Fitting a nanobody to a helix, loop and strand site on an ArsR regulator

A surface that mixes hydrophobic side chains with exposed backbone poses a double problem: a binder must cover the greasy patches while finding hydrogen-bond partners for the polar groups it shuts away from water. The site studied here, on an ArsR family transcriptional regulator, was of this kind, with leucines, isoleucines and a proline lying among acidic residues, a loop and the edge of a strand. All structures and binding outcomes below were predicted in silico by a model, and none was measured.

Target sequence: MGRMTAVLPHPERDEIRIEAVLHALADPVRLRIVRELAQSEEGMSCGVQLDLGISPSTLTHHVRTLREAGVVRVQPRGTSRISSLRRDDLDALYPGLLDGILAAPR

Starting nanobody: EVQLVESGGGLVQPGGSLRLSCAASGFTYSNYYDSWVRQAPGKGLEWIGRIASSGTTSYNPSLQSLVTISRDNSKNTLYLQMNSLRAEDTATYYCARTVLDSGELILYWGQGTTVTVSS

Predicted complex (target, then binder):
Amino acid sequence: MGRMTAVLPHPERDEIRIEAVLHALADPVRLRIVRELAQSEEGMSCGVQLDLGISPSTLTHHVRTLREAGVVRVQPRGTSRISSLRRDDLDALYPGLLDGILAAPR
Amino acid sequence: EVQLVESGGGLVQPGGSLRLSCAASGFTYSNYYDSWVRQAPGKGLEWIGRIASSGTTSYNPSLQSLVTISRDNSKNTLYLQMNSLRAEDTATYYCARTVLDSGELILYWGQGTTVTVSS
């Protein structure tokens, strides 16, 4: 397993495609990851504690799918990898899309 | 600064038991869960189970009867108890911590500890 210290490839803003974004979001686990990230950005930490219920390797695989579509940014930090939403890029390309997805009841 | 360090690996006889430890240090996050994973020689990663910050556990069904995950919060240490060990349990065992903080999802890995089950 070991550590990851290299910068991972990401699509530039102009390389992001809507069908890739929609495909990456068409999964219950990846939707949950995106929702958790968005709630955490807003400081909604007093509710449900994080428990994705999946293995670390499965999480890595889902995060890779989100990264390659341009939904999340993954940055190495020492022996860890940090994932966060590419909200600025997605809002610029697809106004209202991310907010609409996050507002969906299910 | 943050660190996960596994220990307790070594040589064990078939049928034996072993408890692995994962010491967590430098963490200031309150929203996380911890996992154990193993990799046998020449094989991929196999999930063993996880323990939420609440203490709730979940296990790989194929291993559930052989393993127990626990945590001692006063020592910031995660444990993996393994029983009835067999040669196929020979592997490097890793702990991992998944953290959510301020819009960031962070996966930390330990360096691993090696368990050898001799026939």

Residues were numbered sequentially along each chain, without an antibody numbering scheme. At the start, the nanobody's first two binding loops, CDR1 and CDR2, met the target loop around Leu50 and Asp51. The third, CDR3, lay against the target's helices and paired with its strand at Arg81 and Ser83, while framework residues helped cover target Pro56. A script chose the substitutions, and each mutant was built from and compared with the current lead, the best design up to that point.

The first mutant combined D101Y and E104R in CDR3, where Asp101 had grazed target Ser40 and Glu104 had rested on target Ile82. The pair was predicted to boost binding, and this mutant became the current lead. Both new side chains kept the old partners, while binder Arg50 reached target Gly53, binder Trp109 gained a backbone hydrogen bond with target Thr79, and binder Asn31 left target Gln49. Shedding two negative charges may have suited a site bearing several acidic residues, but neither substitution could be credited alone.

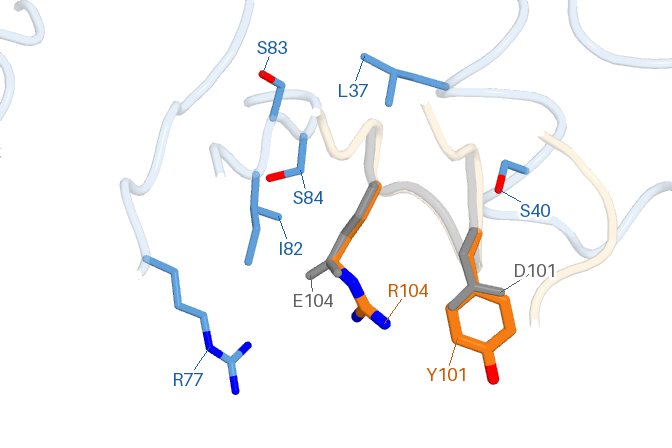
D101Y and E104R are shown with old side chains in gray and new ones in orange, near target Ser40, Arg77 and Ile82 in blue. These views use one predicted model apiece and draw its polar contacts as dashes; a bond that most other predictions lack is treated as absent in the text.

Y33R replaced a CDR1 tyrosine that lay across target Leu50, Asp51 and Leu52. It was predicted to diminish binding severely. The mutant could not be placed reliably on the target, so its contacts were unknown. Although an arginine might seem a natural partner for Asp51, the flat ring probably served the flanking leucines better.

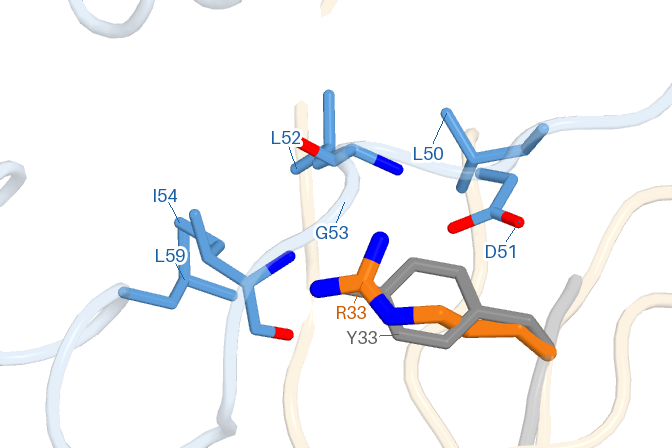
Y33R is overlaid on the earlier pose, beside target Leu50, Asp51 and Leu52.

R104V put a short, branched side chain in place of the CDR3 arginine that leaned on target Ile82. Predicted binding diminished. Valine still touched Ile82 and no contact was lost, so the contacts left the result unexplained; arginine's charge or reach may have mattered.

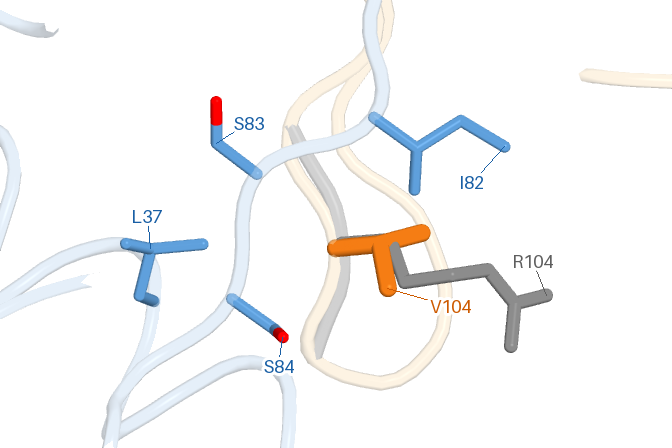
R104V appears with target Leu37, Ile82, Ser83 and Ser84.

G103A added a methyl group to a CDR3 glycine whose backbone was hydrogen-bonded to target Ser40. This was predicted to diminish binding. Alanine touched target Glu41 but kept only part of the bonding to Ser40, while binder Ser102 lost its own bond to that serine and binder Leu105 slipped off target Leu59. The loop probably needed glycine's backbone freedom to turn neatly against the helix.

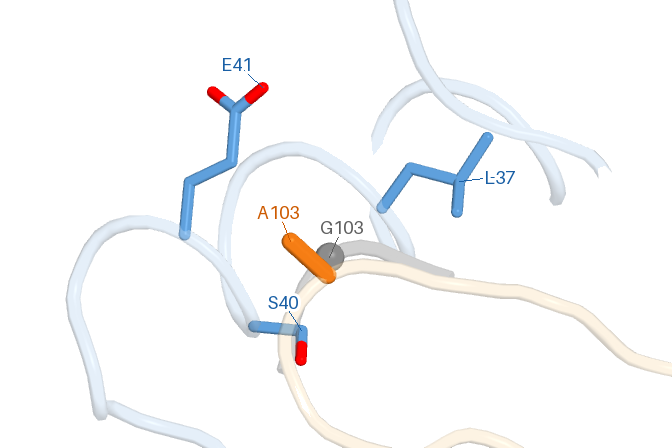
G103A is drawn beside target Leu37, Ser40 and Glu41.

S102R changed the neighboring CDR3 serine, which also bonded to target Ser40 through its backbone. Predicted binding was essentially unchanged, and the substitution was not kept. Arginine preserved that bond, with minor contact shifts along the target loop. A residue that works through its main chain can plausibly tolerate quite different side chains.

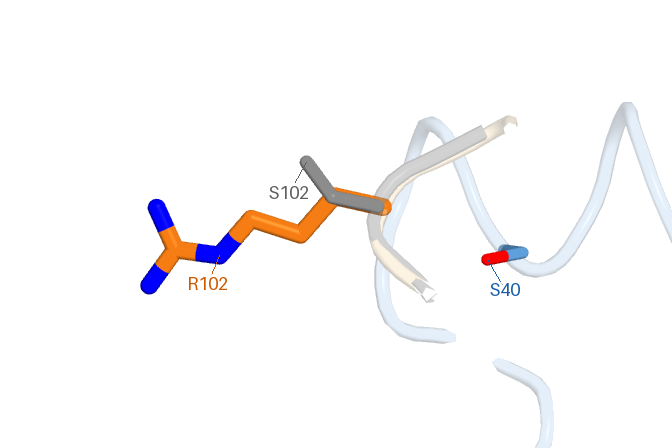
S102R is shown next to target Ser40.

L105F enlarged a CDR3 leucine that touched target Leu59 and paired its backbone with target Ser83. The model predicted sharply diminished binding and gave no trustworthy arrangement of the complex. Phenylalanine is hydrophobic too, so the likely trouble was the size and rigidity of its ring.

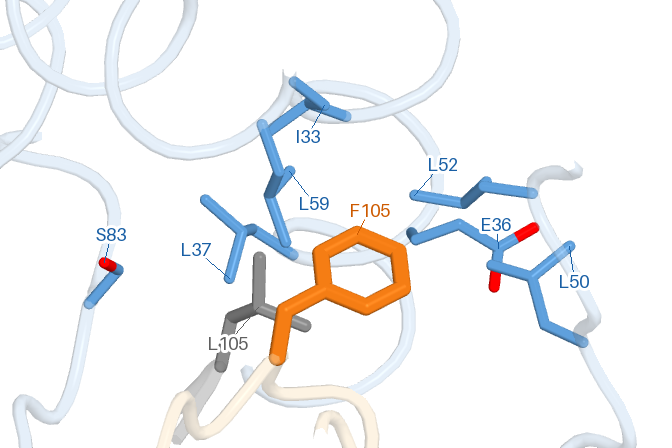
L105F sits among target Leu37, Leu50, Leu52, Leu59 and Ser83.

S35Y in CDR1 came together with A52S in CDR2. Binder Ser35 had contacted target Pro56, and binder Ala52 had only brushed target Asp51. Together the substitutions were predicted to diminish binding. The tyrosine still met Pro56, the new serine had no stable partner, and binder Asn31 and Tyr33 lost part of their hold on the target loop. The bulky ring may have nudged CDR1 aside, though the two effects could not be separated.

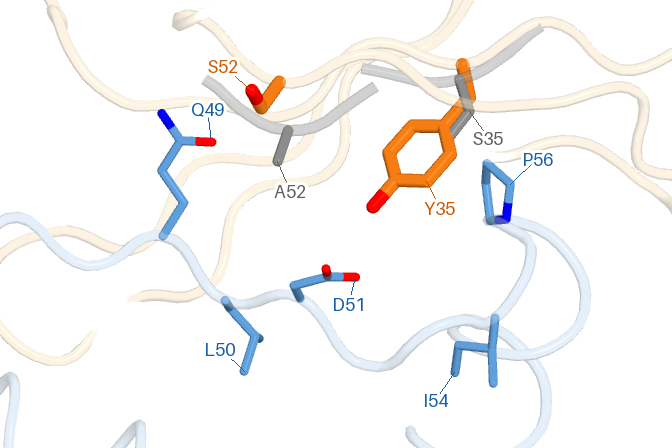
S35Y and A52S appear with target Leu50, Asp51 and Pro56.

Another mutant paired V99W with R104T in CDR3, where Val99 had skimmed target Leu50 and Arg104 had lain against target Ile82. Diminished binding was the prediction. Tryptophan made hardly any contact with Leu50 despite its size, and threonine stayed on Ile82. Losing the arginine may have contributed, as with R104V, but the contacts did not show which substitution was responsible.

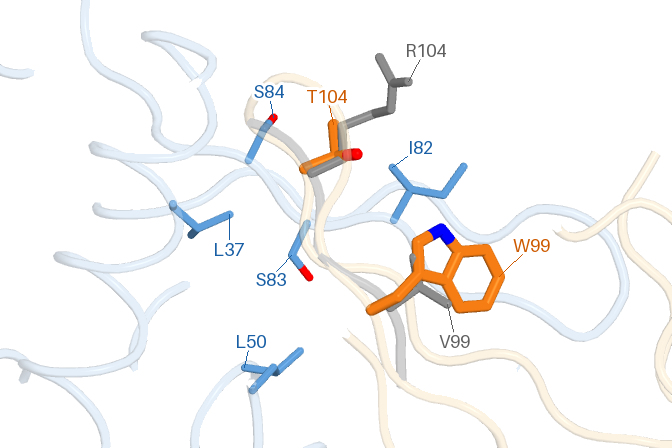
V99W and R104T are drawn with target Leu37, Leu50 and Ile82.

L105D introduced a carboxylate at the CDR3 leucine that lay on target Leu59 and bonded with the backbone of target Ser83. It was predicted to diminish binding greatly, and no dependable pose emerged. Burying a charge among leucines means stripping away its water with little in return, which was the probable cost here.

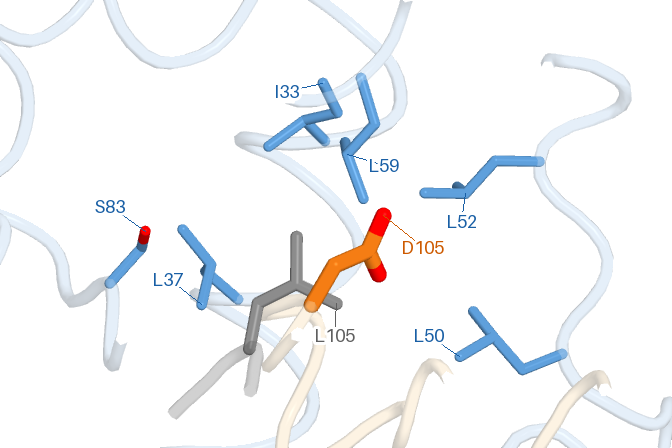
L105D is superimposed on the earlier pose, among target Leu37, Leu50, Leu52 and Leu59.

R50N and S102T were tried together. In CDR2, Arg50 had formed a salt bridge with target Asp51 and touched target Gly53, while the backbone of CDR3 Ser102 had bonded to target Ser40. Predicted binding held about level, and the current lead was retained. Asparagine gave up the salt bridge but hydrogen-bonded to the backbone of target Ile54, and threonine kept the bond to Ser40. One polar interaction may have stood in for another.

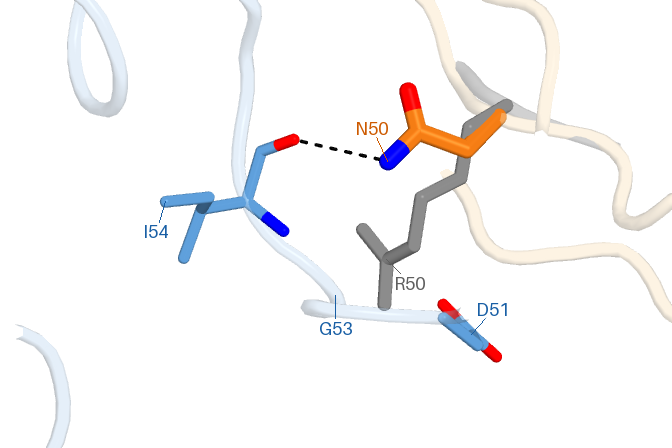
R50N is shown with target Asp51, Gly53 and Ile54.

L100R altered a CDR3 leucine nestled between the target's Glu36, Leu37 and Ser40 on a helix and its Leu50 on the loop. This substitution was predicted to diminish binding drastically. The complex was too uncertain for contacts to be read. Even with a glutamate nearby, the recess apparently favored a compact nonpolar group over a long, charged one.

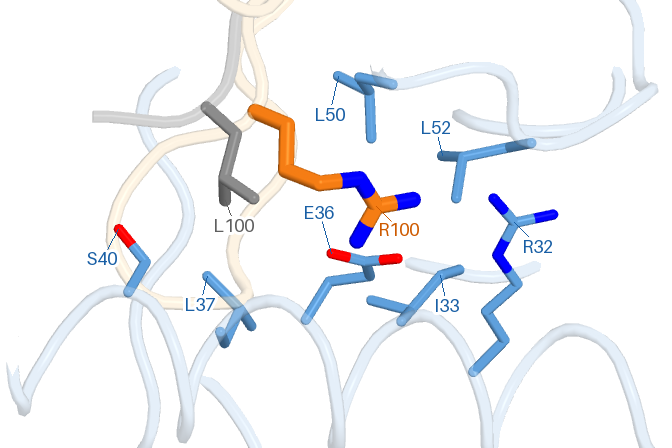
L100R is laid onto the earlier pose, near target Glu36, Leu37, Ser40 and Leu50.

L105H and L107W replaced both CDR3 leucines that paired with the target strand; their side chains had touched target Leu59 and Pro56, respectively. Computed binding diminished steeply, and the nanobody's position could not be established. Two rings may have crowded this face of the loop. Position 105 had already proved sensitive, so the tryptophan's share remained unknown.

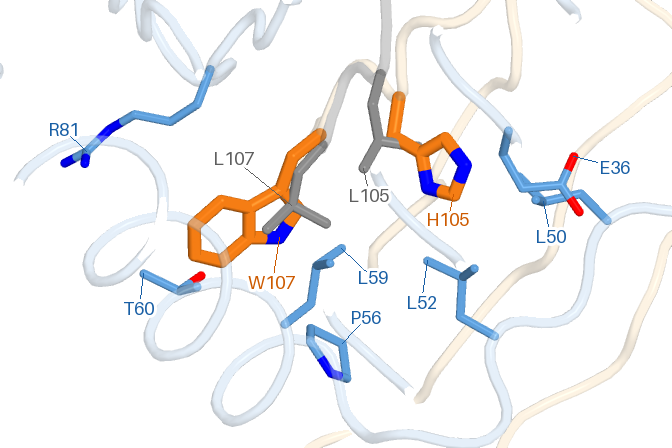
L105H and L107W are overlaid on the earlier pose, with target Leu52, Pro56, Leu59 and Arg81.

T98I changed a CDR3 threonine that only just reached target Leu50 and Leu59. It was predicted to boost binding and was carried forward in the current lead. Isoleucine settled against target Pro56 and Leu59, while binder Tyr33 gained a hydrogen bond to the backbone of target Ile54 and binder Trp109 bonded further with target Thr79. Isoleucine keeps threonine's branched shape but trades the hydroxyl for an ethyl group, which probably filled spare hydrophobic space.

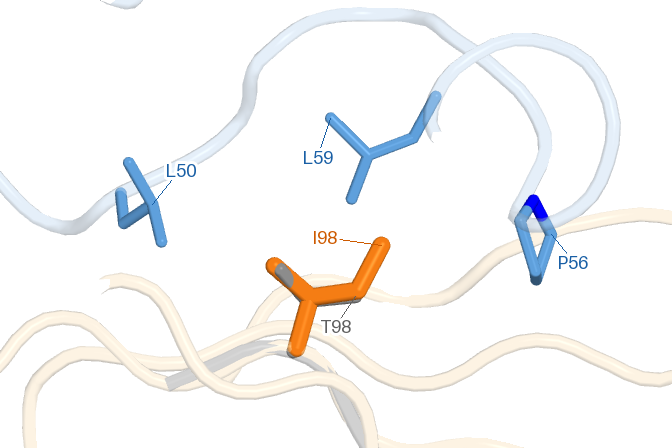
T98I appears beside target Leu50, Pro56 and Leu59.

A96H placed a ring at the base of CDR3, where alanine had sat against target Pro56. The prediction was for greatly diminished binding. Histidine still touched the proline, as binder Trp47 now did, but binder Asn31 lost target Leu50 and binder Tyr33 lost target Leu52. As suspected for the mutant containing S35Y, bulk beside Pro56 may have levered CDR1 away from the target loop.

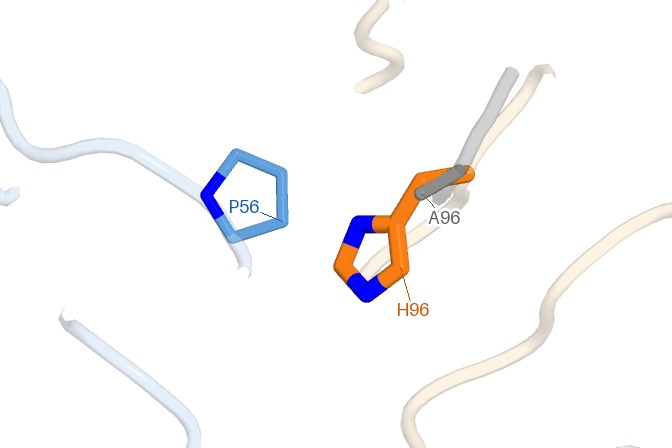
A96H is drawn against target Pro56.

I98T and L107I came as a pair in CDR3. Ile98 had covered target Pro56 and Leu59, and Leu107 had touched Pro56 while pairing with the backbone of target Arg81. This mutant was predicted to diminish binding by a wide margin. The restored threonine made only glancing contacts, Ile107 kept its backbone bond but moved from Pro56 to Leu59, and binder Leu105 lost a contact it had acquired with target Leu52. Undoing T98I likely explained part of the loss, and the altered branching at 107 may have added to it.

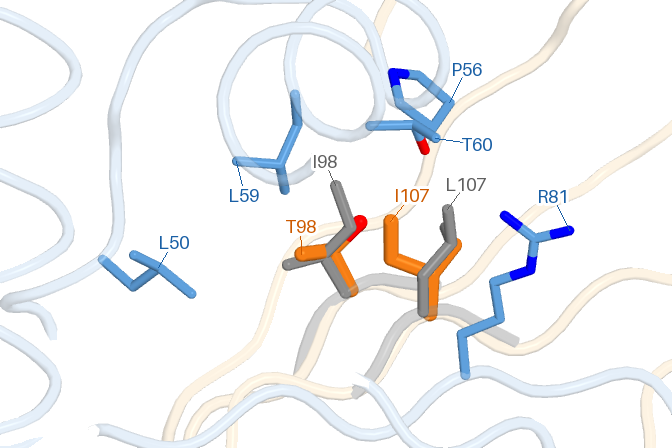
I98T and L107I are shown with target Leu50, Pro56, Leu59 and Arg81.

Y32L removed a CDR1 ring that had merely brushed target Gln49 and Leu50. Binding was predicted to diminish severely. The leucine pressed against Gln49, which binder Tyr33 and Arg97 also engaged, while binder Asn31 lost target Leu50 and Tyr33 lost target Leu52. This rearrangement suggested that Tyr32 had helped hold CDR1 in position despite its light contact with the target.

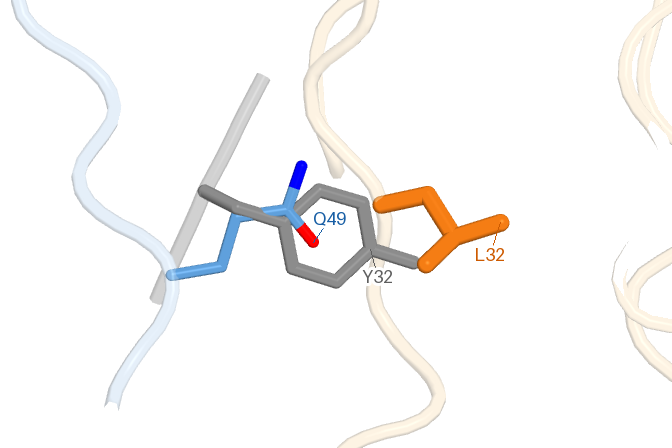
Y32L appears near target Gln49, with the previous binder laid onto the new pose.

L105V shortened the CDR3 leucine that spanned target Leu52 and Leu59 and paired with target Ser83. It was predicted to diminish binding, though less than the other substitutions at this position. Valine kept the backbone bond but touched target Leu37 in place of those two leucines. A smaller aliphatic group seemed to fit while lacking leucine's reach.

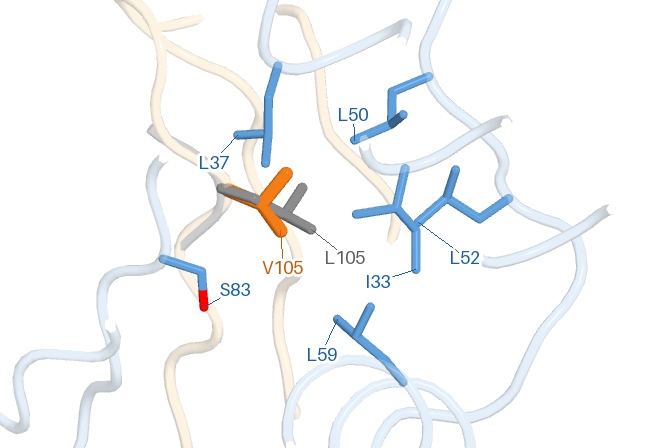
L105V sits among target Leu37, Leu52, Leu59 and Ser83.

V99F enlarged the CDR3 valine that lay at the fringe of target Leu50. The model predicted that binding would diminish sharply. Phenylalanine scarcely met Leu50 either, but binder Leu105 came off target Leu52, binder Leu107 came off target Pro56, and binder Asn31 gained contacts with target Val48 and Gln49. The ring may have distorted CDR3. Size alone was an incomplete explanation, since the earlier mutant with tryptophan here, in a different background, had suffered less.

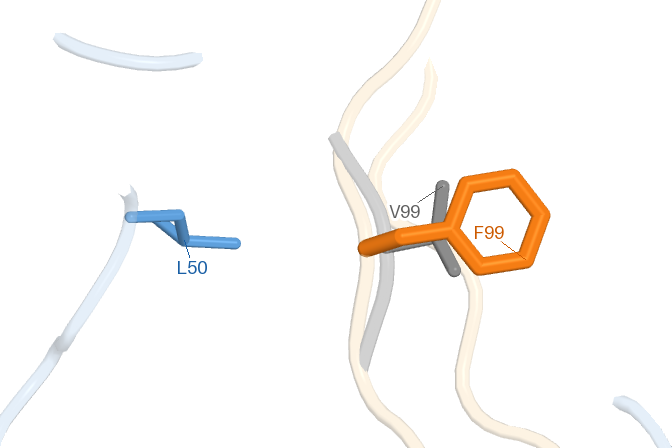
V99F is shown beside target Leu50.

The best design overall carried D101Y, E104R and T98I. Together they were predicted to boost binding greatly over the starting nanobody, and the interface was modelled with confidence.

Final nanobody: EVQLVESGGGLVQPGGSLRLSCAASGFTYSNYYDSWVRQAPGKGLEWIGRIASSGTTSYNPSLQSLVTISRDNSKNTLYLQMNSLRAEDTATYYCARIVLYSGRLILYWGQGTTVTVSS

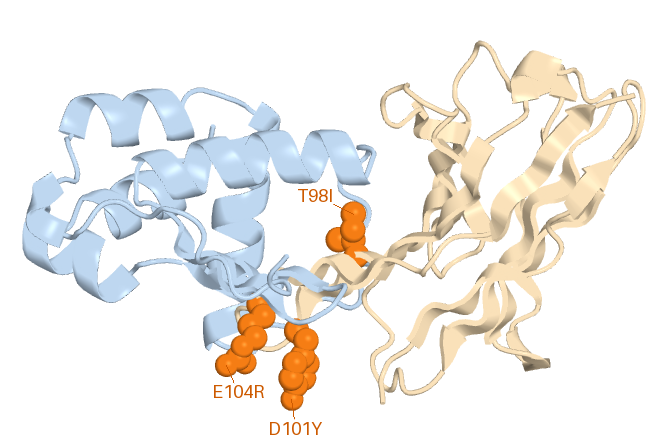
The final complex is shown with the target in pale blue, the binder in pale orange, and the side chains from T98I, D101Y and E104R as orange spheres.

For this target, the predictions favored a CDR3 that paired its backbone with the target strand at Arg81 and Ser83 and presented well-fitted aliphatic side chains. On the binder, that meant isoleucine at 98 against target Pro56 and Leu59, leucine at 100 between target Leu37 and Leu50, leucine at 105 against target Leu52 and Leu59, and probably leucine at 107. They also favored glycine at binder position 103 beside target Ser40, arginine over valine at 104, and tyrosines at 32 and 33, where CDR1 met the target loop. Binder positions 102 and, less certainly, 50 accepted other polar residues.

The predictions argued against charge at binder positions 33, 100 and 105, rings at 99 and 105, and bulk at 96 and perhaps 35, where small side chains already met target Pro56. Added hydrophobic volume appeared to help where it filled a gap, as at 98, and left the surrounding contacts in place.